The target was an SCP2 domain-containing protein from Saprospirales, with the sequence: MTTKEVLMNLPKKVSPDAIEGVNTLFHFNLDGDDGENVTVGIKDGVAYSQEGLEGEPTCVVRAKSDNLMKILKGDMNPMMAVLTGKLKISNQGEMLKYAKLFGLM

The starting design was a 94-residue minibinder, with the sequence: EPEAVRTLKRLARLVRKKGPPSPYIDSFFDLLAHVVAFRRGEKYESEEEYEEEDLAKIDPERALDVLEEQLDVEVNDPERYKIFEKFKKAFLKV

Modelled complex:
């Protein structure tokens, strides 16, 4: 499974009750050989993913695809990745808040 | 035990008072304990292992900024500000 495919499937993993009334929008800028851009958002409590960069983000995440995949699998500590420059997050509070909702934490 | 580690453990207790924390905040406390030991020329024993090259790359002020942001998310206790300032002072001296 590619990193893009994982991000495209994130909406299926979220509990509808956990995101009731939520509005947020994430851009994932993936660098590397398989570089891709993915939007993952919640609009009026409905989670979705979309290829490309759509709308105005509340948080932008930039990483090499391989590094983000390691983080999503639990093979790399995301705080270590941030501190070593392997993961760049424009709004860490927003990311931490919604990472729990997507089951990534 | 170094003051930085002592104050870090106090922060960890505040986080745990509100219920189980996210797994990443516990790992972050563990990472920071490794950083403190590395900068003192010592070893810190835990289930996690970190390469010295990686620990050497960590900018102390950036680590403090990330910790402060994480504590703002995890802890609703005003005592965190006092303990964080003590940790910051001790951590920057290491």
């Amino acid at each position: 499974m590619t990193t893009k495919e994982v991000l495209m499937n994130l909406p299926k993993k979220v509990s509808p009750d956990a995101i009731e009334g939520v509005n947020t929008l994430f851009h994932f800028n993936l660098d590397g050989d398989d570089g891709e851009n993915v939007t993952v958002g919640i609009k009026d409590g409905v989670a979705y993913s979309q290829e490309g960069l759509e709308g105005e983000p509340t948080c932008v995440v930039r990483a090499k695809s391989d590094n983000l995949m390691k983080i999503l699998k639990g093979d790399m500590n995301p705080m270590m990745a941030v501190l070593t420059g392997k993961l760049k997050i424009s709004n860490q509070g927003e990311m931490l808040k919604y990472a729990k909702l997507f089951g990534l934490m | 035990e170094p003051e930085a580690v002592r104050t870090l453990k106090r922060l960890a207790r505040l986080v745990r008072k509100k219920g189980p924390p996210s797994p990443y905040i516990d790992s972050f406390f563990d990472l920071l304990a490794h950083v403190v030991a590395f900068r003192r020329g010592e070893k810190y024993e835990s289930e996690e292992e970190y390469e010295e090259e990686d620990l050497a790359k960590i900018d102390p002020e950036r680590a403090l900024d990330v910790l402060e942001e994480q504590l703002d998310v995890e802890v609703n206790d005003p005592e965190r500000y006092k303990i964080f300032e003590k940790f910051k002072k001790a951590f920057l001296k290491v």

The site on the target was largely helical and nonpolar. Pro78, Met79, Met80, Val82 and Leu83 formed one stretch of it, and Met95, Leu96, Ala99, Leu104 and Met105 extended the surface, with polar groups supplied by residues such as Asn77 and Gln92. The binder met this site mainly through helices 2 and 4, assisted by helix 3 and its flanking loops. All structures and binding effects were computed, and none was measured. Each round was compared with the reference, meaning the best design up to that point.

In round 1, the binder was modified through p.Ala63Phe + p.Val66Gln, and its predicted affinity fell. Both original residues lay in helix 4 and rested against target Leu83. A bulky ring and a polar amide may have suited that leucine poorly, but the variant could not be placed reliably on the target, so its contacts were unknown. The starting design remained the reference.

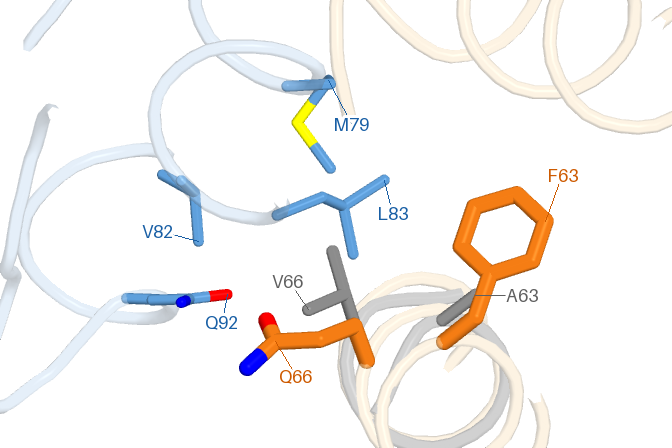
The p.Ala63Phe + p.Val66Gln substitutions, with old side chains in gray, new ones in orange, and target Met79, Val82, Leu83 and Gln92 in blue. Throughout, dashed lines are the polar contacts of just the one model drawn; some don't hold up in repeat predictions, and the text doesn't count them.

Introduced into the reference in round 2, p.Leu31Ile produced a large gain in predicted binding. In helix 2, Leu31 had touched only target Met80, whereas Ile31 also reached Met79 and Leu83. Isoleucine is the same size as leucine but branches nearer the backbone, so the gain probably reflected a better match of shape to this nonpolar cluster. Elsewhere, binder Glu74 met target Leu96, and binder Ala63 parted from Leu83. The substitution was carried forward.

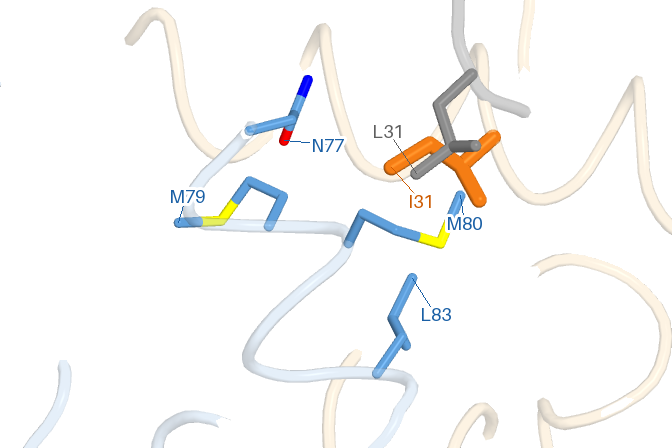
The p.Leu31Ile substitution beside target Asn77, Met79, Met80 and Leu83.

The p.Glu69Asp + p.Val73Ser variant of round 3 lost predicted affinity. In helix 4, Glu69 had lain against target Gln92 and hydrogen-bonded to it, while Val73 had covered target Gly93. Asp69 only grazed Gln92, and Ser73 only grazed Gly93 and Leu96. Binder Pro23, Tyr24 and Asp54 also lost contacts with target methionines. The smaller side chains apparently lacked the reach to hold this part of the interface, although their effects could not be separated. Neither was kept.

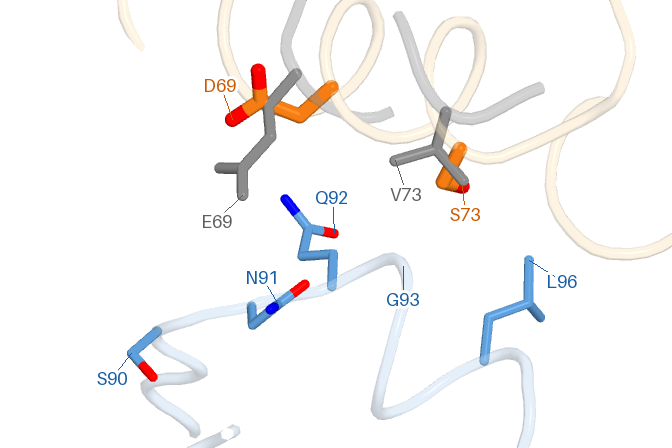
The p.Glu69Asp + p.Val73Ser substitutions near target Gln92, Gly93 and Leu96.

Once p.Asp54Asn + p.Arg62Asp was made in round 4, the modelled interaction was severely undermined. Asn54 in helix 3 still lay against target Met80. In helix 4, however, Arg62 had donated a hydrogen bond to the backbone of target Val82, and Asp62 made no lasting contact. A short carboxylate cannot donate such a bond, which may explain part of the loss. Packing of binder Tyr24 with target Met95, and of binder Glu69 with Gln92, also disappeared. The pair was discarded.

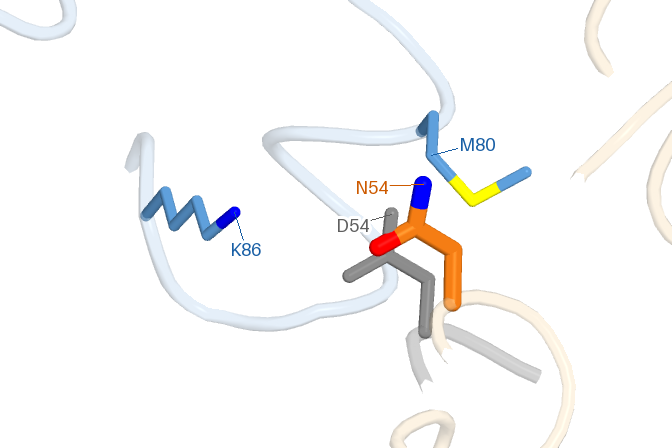
The p.Asp54Asn substitution with target Met80 and Lys86.

In round 5, the binder was altered through p.Ser22Asn + p.Tyr24Leu, and its predicted affinity rose. Loop residue Ser22 had leaned on target Leu96, whereas the amide of Asn22 hydrogen-bonded to that residue's backbone. In helix 2, Leu24 retained the tyrosine's contacts with target Met79, Leu96 and Met105, gave up Met95 and Ala99, and added Pro78. Binder Ile25 came against Leu96 as Glu74 left it. The new bond, the fit of an aliphatic side chain among methionines, or both could have been responsible. Both substitutions entered the reference.

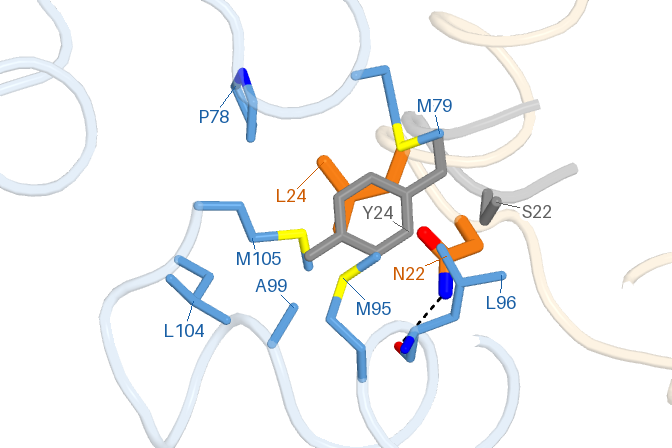
The p.Ser22Asn + p.Tyr24Leu substitutions among target Pro78, Met79, Met95, Leu96, Ala99 and Met105.

Introduced in round 6, p.Phe28Val produced a gain in computed binding. Phe28 in helix 2 had spanned target Met79 and Leu83, and Val28 touched Met79 alone. Binder Leu24, Ser27 and Gln70 gained packing with target Met95, Met79 and Gln92, respectively, although the hydrogen bonds from Ser27 to target Asn77 and from Arg62 to target Val82 were lost. Removing the ring may have let neighboring side chains settle closer, showing why a residue cannot be judged by its own contacts alone. Val28 was retained.

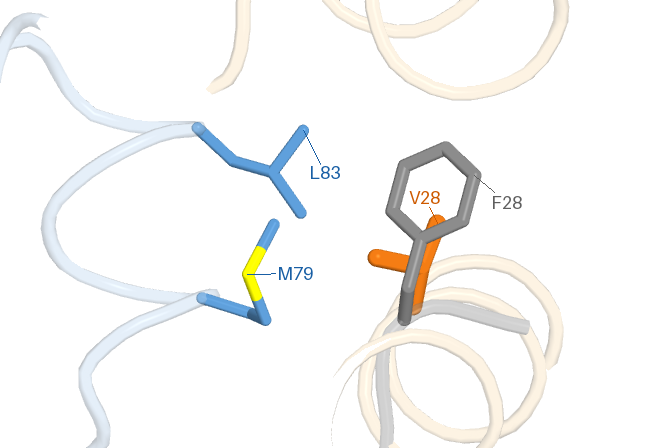
The p.Phe28Val substitution beside target Met79 and Leu83.

The p.Asp59Tyr variant of round 7 lost predicted affinity. Asp59, in a binder loop, had only brushed target Leu83, and the tyrosine found no stable partner. Farther off, binder Asn22 exchanged its hydrogen bond to Leu96 for simple packing, and binder Leu24 lost target Pro78 and Met95. The cost therefore seemed indirect, and the reference was unchanged.

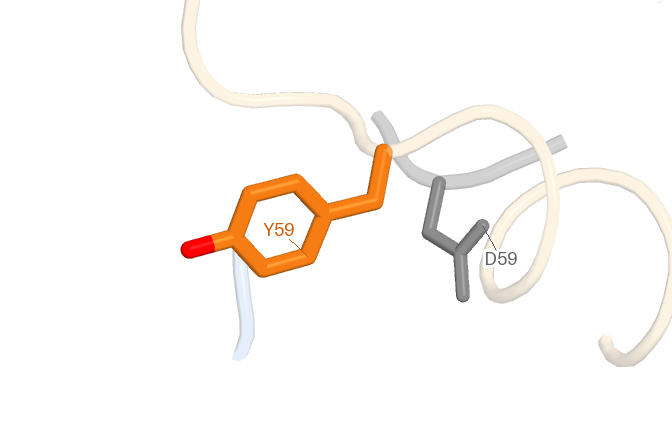
The p.Asp59Tyr substitution, with no target residue near enough to be drawn.

Once p.Arg62Tyr + p.Gln70Asp was made in round 8, the predicted interaction was weakened. Arg62 had by now only skimmed target Val82 and Leu83, whereas Tyr62 bonded to the Val82 backbone and lay against Leu83. Asp70, also in helix 4, kept a hydrogen bond to target Gln92 but lost the glutamine's packing with Gln92 and Leu96. Binder Asn22 lost its backbone bond, Pro23 shifted from target Met105 to Leu96, and Leu24 left target Pro78. These losses plausibly outweighed the tyrosine's new contacts, and the pair was set aside.

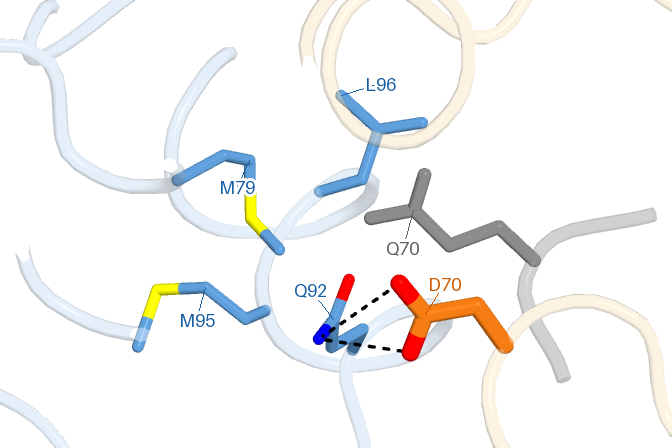
The p.Gln70Asp substitution with target Met79, Gln92, Met95 and Leu96.

In round 9, the binder was modified through p.Ile25Met + p.Leu55Phe, and its computed affinity fell. Met25 in helix 2 lost the isoleucine's light touch on target Leu96, while Phe55 in helix 3 made firmer contact with target Met80 than leucine had. Binder Ser27 and Arg62 recovered their hydrogen bonds, but Asn22 again lost its own, and Leu24 withdrew from target Pro78 and Met95. Disturbance near the start of helix 2 was thus a possible cause. Neither substitution was kept.

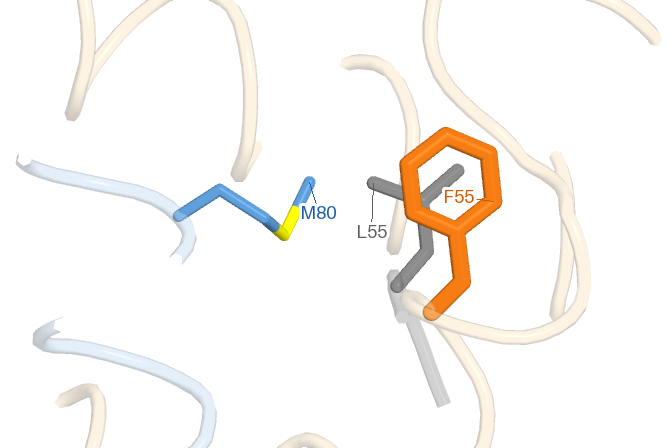
The p.Leu55Phe substitution beside target Met80.

Placed in the reference in round 10, p.Tyr50Leu produced no net change in predicted binding. Either side chain at this loop position rested on target Met80, suggesting that the contact needed nonpolar surface but no aromatic ring. Binder Glu48 gained a hydrogen bond to target Asn77, and binder Lys57 was no longer close to the like charge of target Lys86, without evident benefit. Tyr50 stayed.

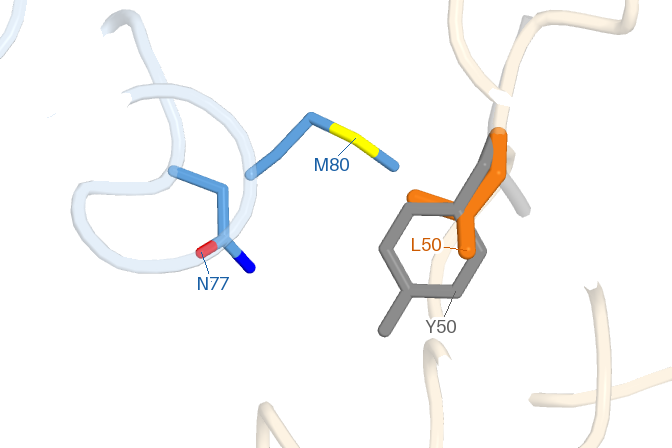
The p.Tyr50Leu substitution with target Asn77 and Met80.

The p.Glu69Thr variant of round 11 kept its predicted affinity. Threonine preserved the packing with target Gln92 but not the glutamate's hydrogen bond to its backbone. Contacts gained by binder Ser27 and Val73 may have balanced those lost by Val66 and Gln70, or the bond may simply have mattered little. The reference was unchanged.

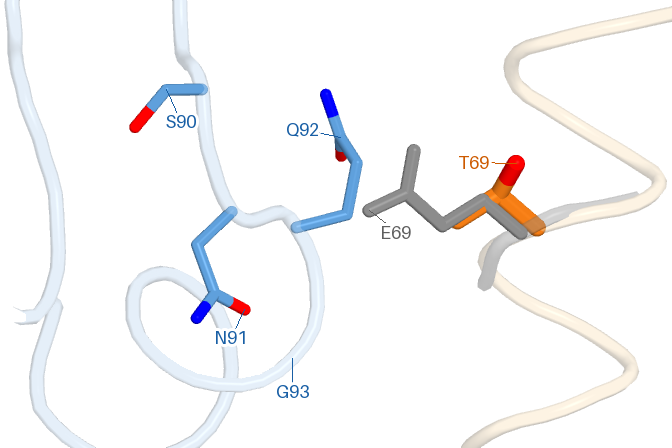
The p.Glu69Thr substitution near target Ser90, Asn91, Gln92 and Gly93.

Once p.Gln70Met was made in round 12, the modelled interaction remained about as strong as in the reference. Methionine gave up the hydrogen bond and packing with target Gln92, kept Leu96 and reached Met79, while binder Arg62 regained its bond to Val82. A long nonpolar side chain apparently offered a fair exchange for the polar contact. Gln70 was left in place.

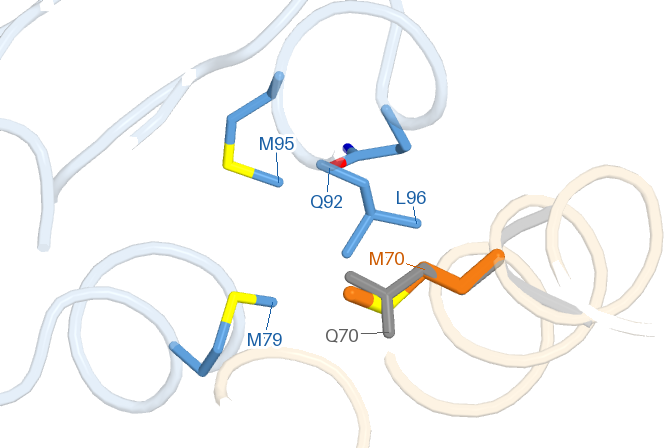
The p.Gln70Met substitution among target Met79, Gln92, Met95 and Leu96.

In round 13, helix 4 was modified through p.Arg62Phe + p.Glu74Val, and predicted affinity rose. Phe62 settled against target Leu83, which the arginine had scarcely reached. Val74 had only a glancing contact with target Leu96, less than the glutamate's, and binder Val66 lost target Val82. Covering Leu83 with a ring may have helped, as may removing a charge beside Leu96, but neither change was tested alone. Both were carried forward.

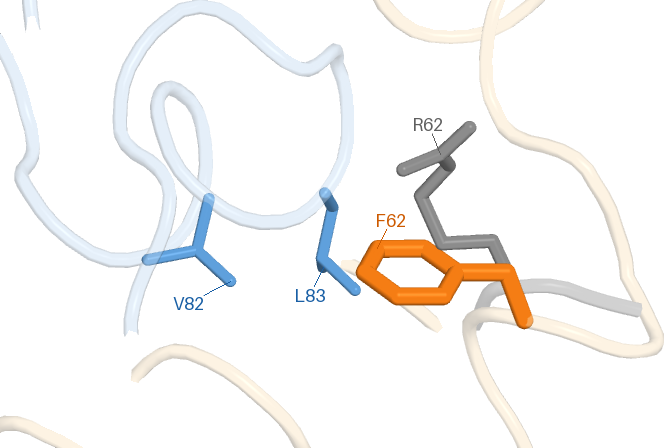
The p.Arg62Phe substitution beside target Val82 and Leu83.

Introduced into this new reference in round 14, p.Asn22Ile + p.Glu69Leu produced a loss in predicted binding. Ile22 lay against target Leu96 and Leu69 against target Gln92, but these hydrocarbon side chains could not make their predecessors' hydrogen bonds to the target backbone. Because Thr69 had shed its bond without cost, position 22 was the likelier source of the loss. The pair was discarded.

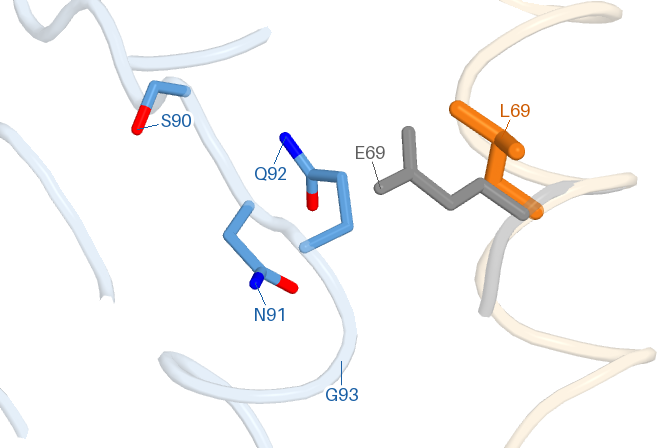
The p.Glu69Leu substitution near target Ser90, Asn91, Gln92 and Gly93.

The p.Ile58Leu variant of round 15 retained its computed affinity. Loop residue Ile58 had bridged target Met80 and Leu83, whereas Leu58 touched only Leu83. Renewed contact between binder Val66 and target Val82 perhaps compensated. Ile58 remained in the reference.

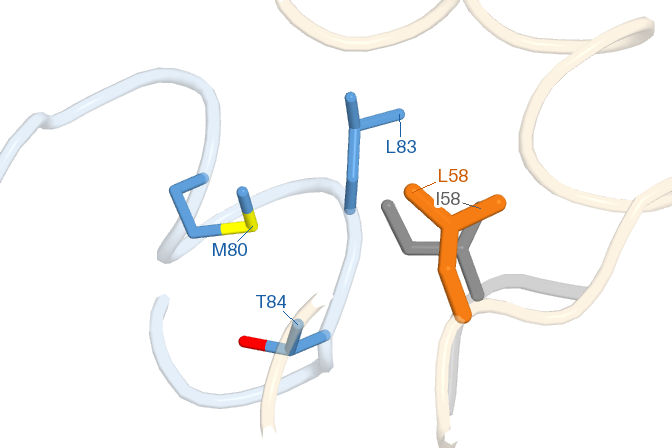
The p.Ile58Leu substitution with target Met80, Leu83 and Thr84.

Once p.Glu69Ser was made in round 16, the predicted interaction was preserved. Serine still touched target Gln92, without the backbone hydrogen bond. As with threonine, this suggested that neither the glutamate's length nor its charge was essential, and it pointed toward Ser73, or something particular to aspartate, as the problem in round 3. Serine was not adopted.

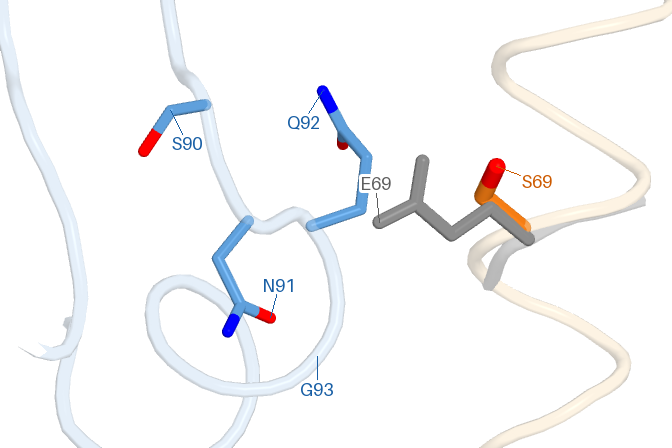
The p.Glu69Ser substitution beside target Ser90, Asn91, Gln92 and Gly93.

In round 17, the binder was altered through p.Glu69Ile, and its predicted affinity held steady. Isoleucine also met target Gln92 without bonding to it. Binder Phe62 and Val73 gained contacts with target Val82 and Leu96, respectively, while Gln70 lost its packing with Gln92. Tolerance of a nonpolar residue here further implicated position 22 in round 14. The reference kept Glu69.

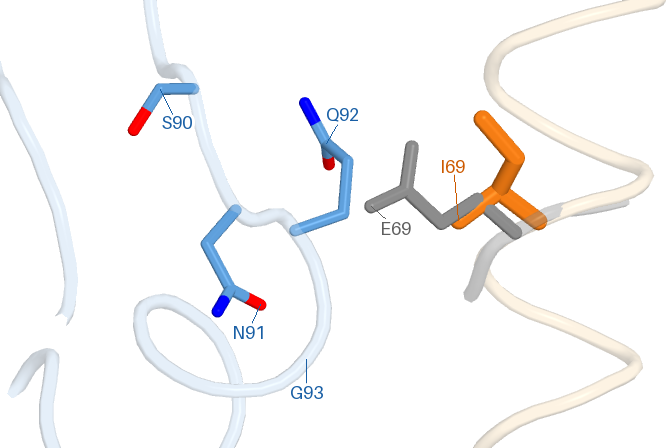
The p.Glu69Ile substitution with target Ser90, Asn91, Gln92 and Gly93.

Introduced in round 18, p.Lys17Arg + p.His34Gln produced no net change in modelled binding. Neither position 17 in helix 1 nor position 34 in helix 2 made persistent contact with the target, before or after, which probably explained the tolerance. Binder Tyr50 gained contacts with target Asn77, and Phe62 with target Val82, to no apparent advantage. The pair was not retained.

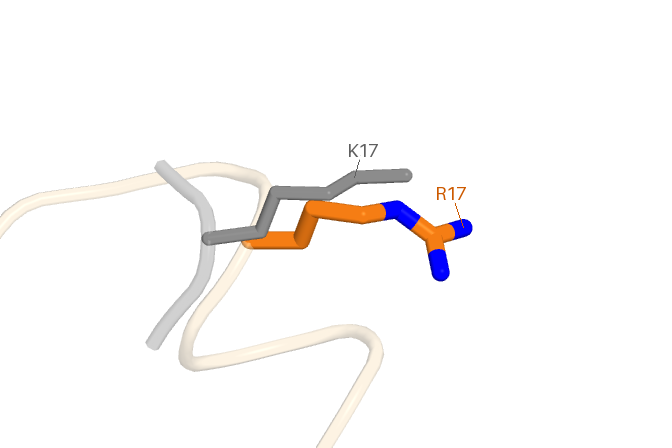
The p.Lys17Arg substitution, with no target residue close enough to be shown.

The p.Lys17Glu + p.Gly19Asn variant of round 19 kept its predicted affinity. The charge reversal in helix 1 and the replacement of a loop glycine both lay outside the interface, where they presumably had little influence, although binder Ile25 came against target Leu96. The reference was unchanged.

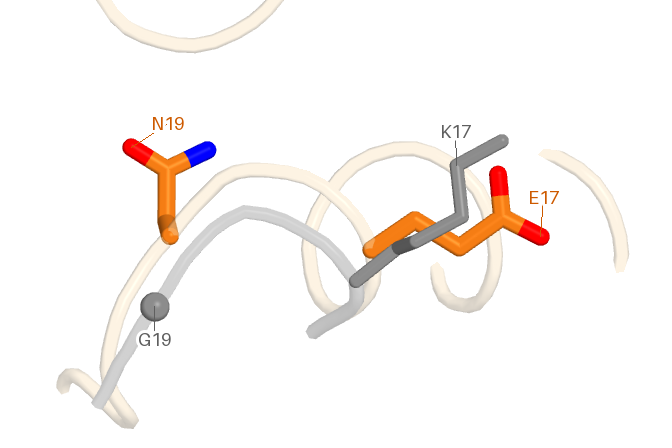
The p.Lys17Glu + p.Gly19Asn substitutions, with no target residue near enough to appear.

The best design overall was the reference established in round 13, carrying p.Ser22Asn + p.Tyr24Leu + p.Phe28Val + p.Leu31Ile + p.Arg62Phe + p.Glu74Val. Its interface was modelled with confidence, and its predicted binding was far better than that of the start. Its sequence was: EPEAVRTLKRLARLVRKKGPPNPLIDSVFDILAHVVAFRRGEKYESEEEYEEEDLAKIDPEFALDVLEEQLDVVVNDPERYKIFEKFKKAFLKV

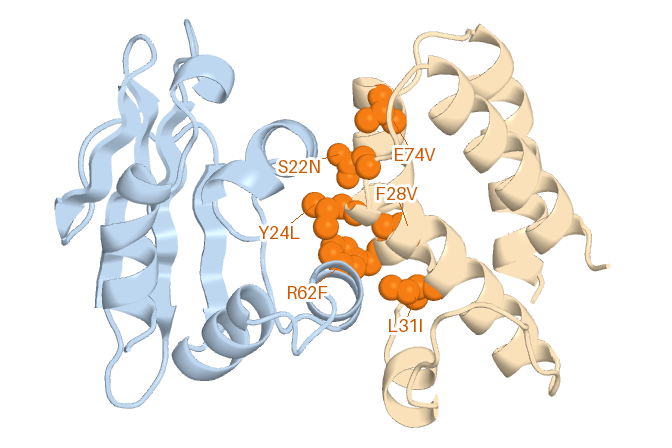
The whole final complex, with the target in pale blue, the binder in pale orange, and side chains that differ from the start as orange spheres.

The predictions favored a binder that fitted the target's methionines and leucines closely with modest aliphatic side chains. Helix 2 supplied the core: Ile31 against target Met79, Met80 and Leu83, valine in preference to phenylalanine at position 28, and Leu24 amid target Pro78, Met79, Met95, Leu96, Ala99 and Met105. Just before that helix, they favored a side chain at position 22, such as asparagine, able to bond to the Leu96 backbone, since several poorer variants shared the loss of that bond. Binder Tyr50, Asp54 and Ile58 covered Met80, while Ile58, Phe62 and Val66 covered Leu83, with Phe62 assessed only alongside Val74. Position 70 accepted a long, neutral side chain that reached Leu96, and position 69 accepted glutamate, threonine, serine or isoleucine.

The predictions disfavored tyrosine at position 59 and, on the evidence of paired substitutions only, aspartate at 62 or 70, isoleucine at 22, and the combinations Phe63 with Gln66, Asp69 with Ser73, and Met25 with Phe55. Above all, they favored keeping the contacts around the start of helix 2 intact while covering target Met79, Met80 and Leu83 with well-fitted nonpolar side chains.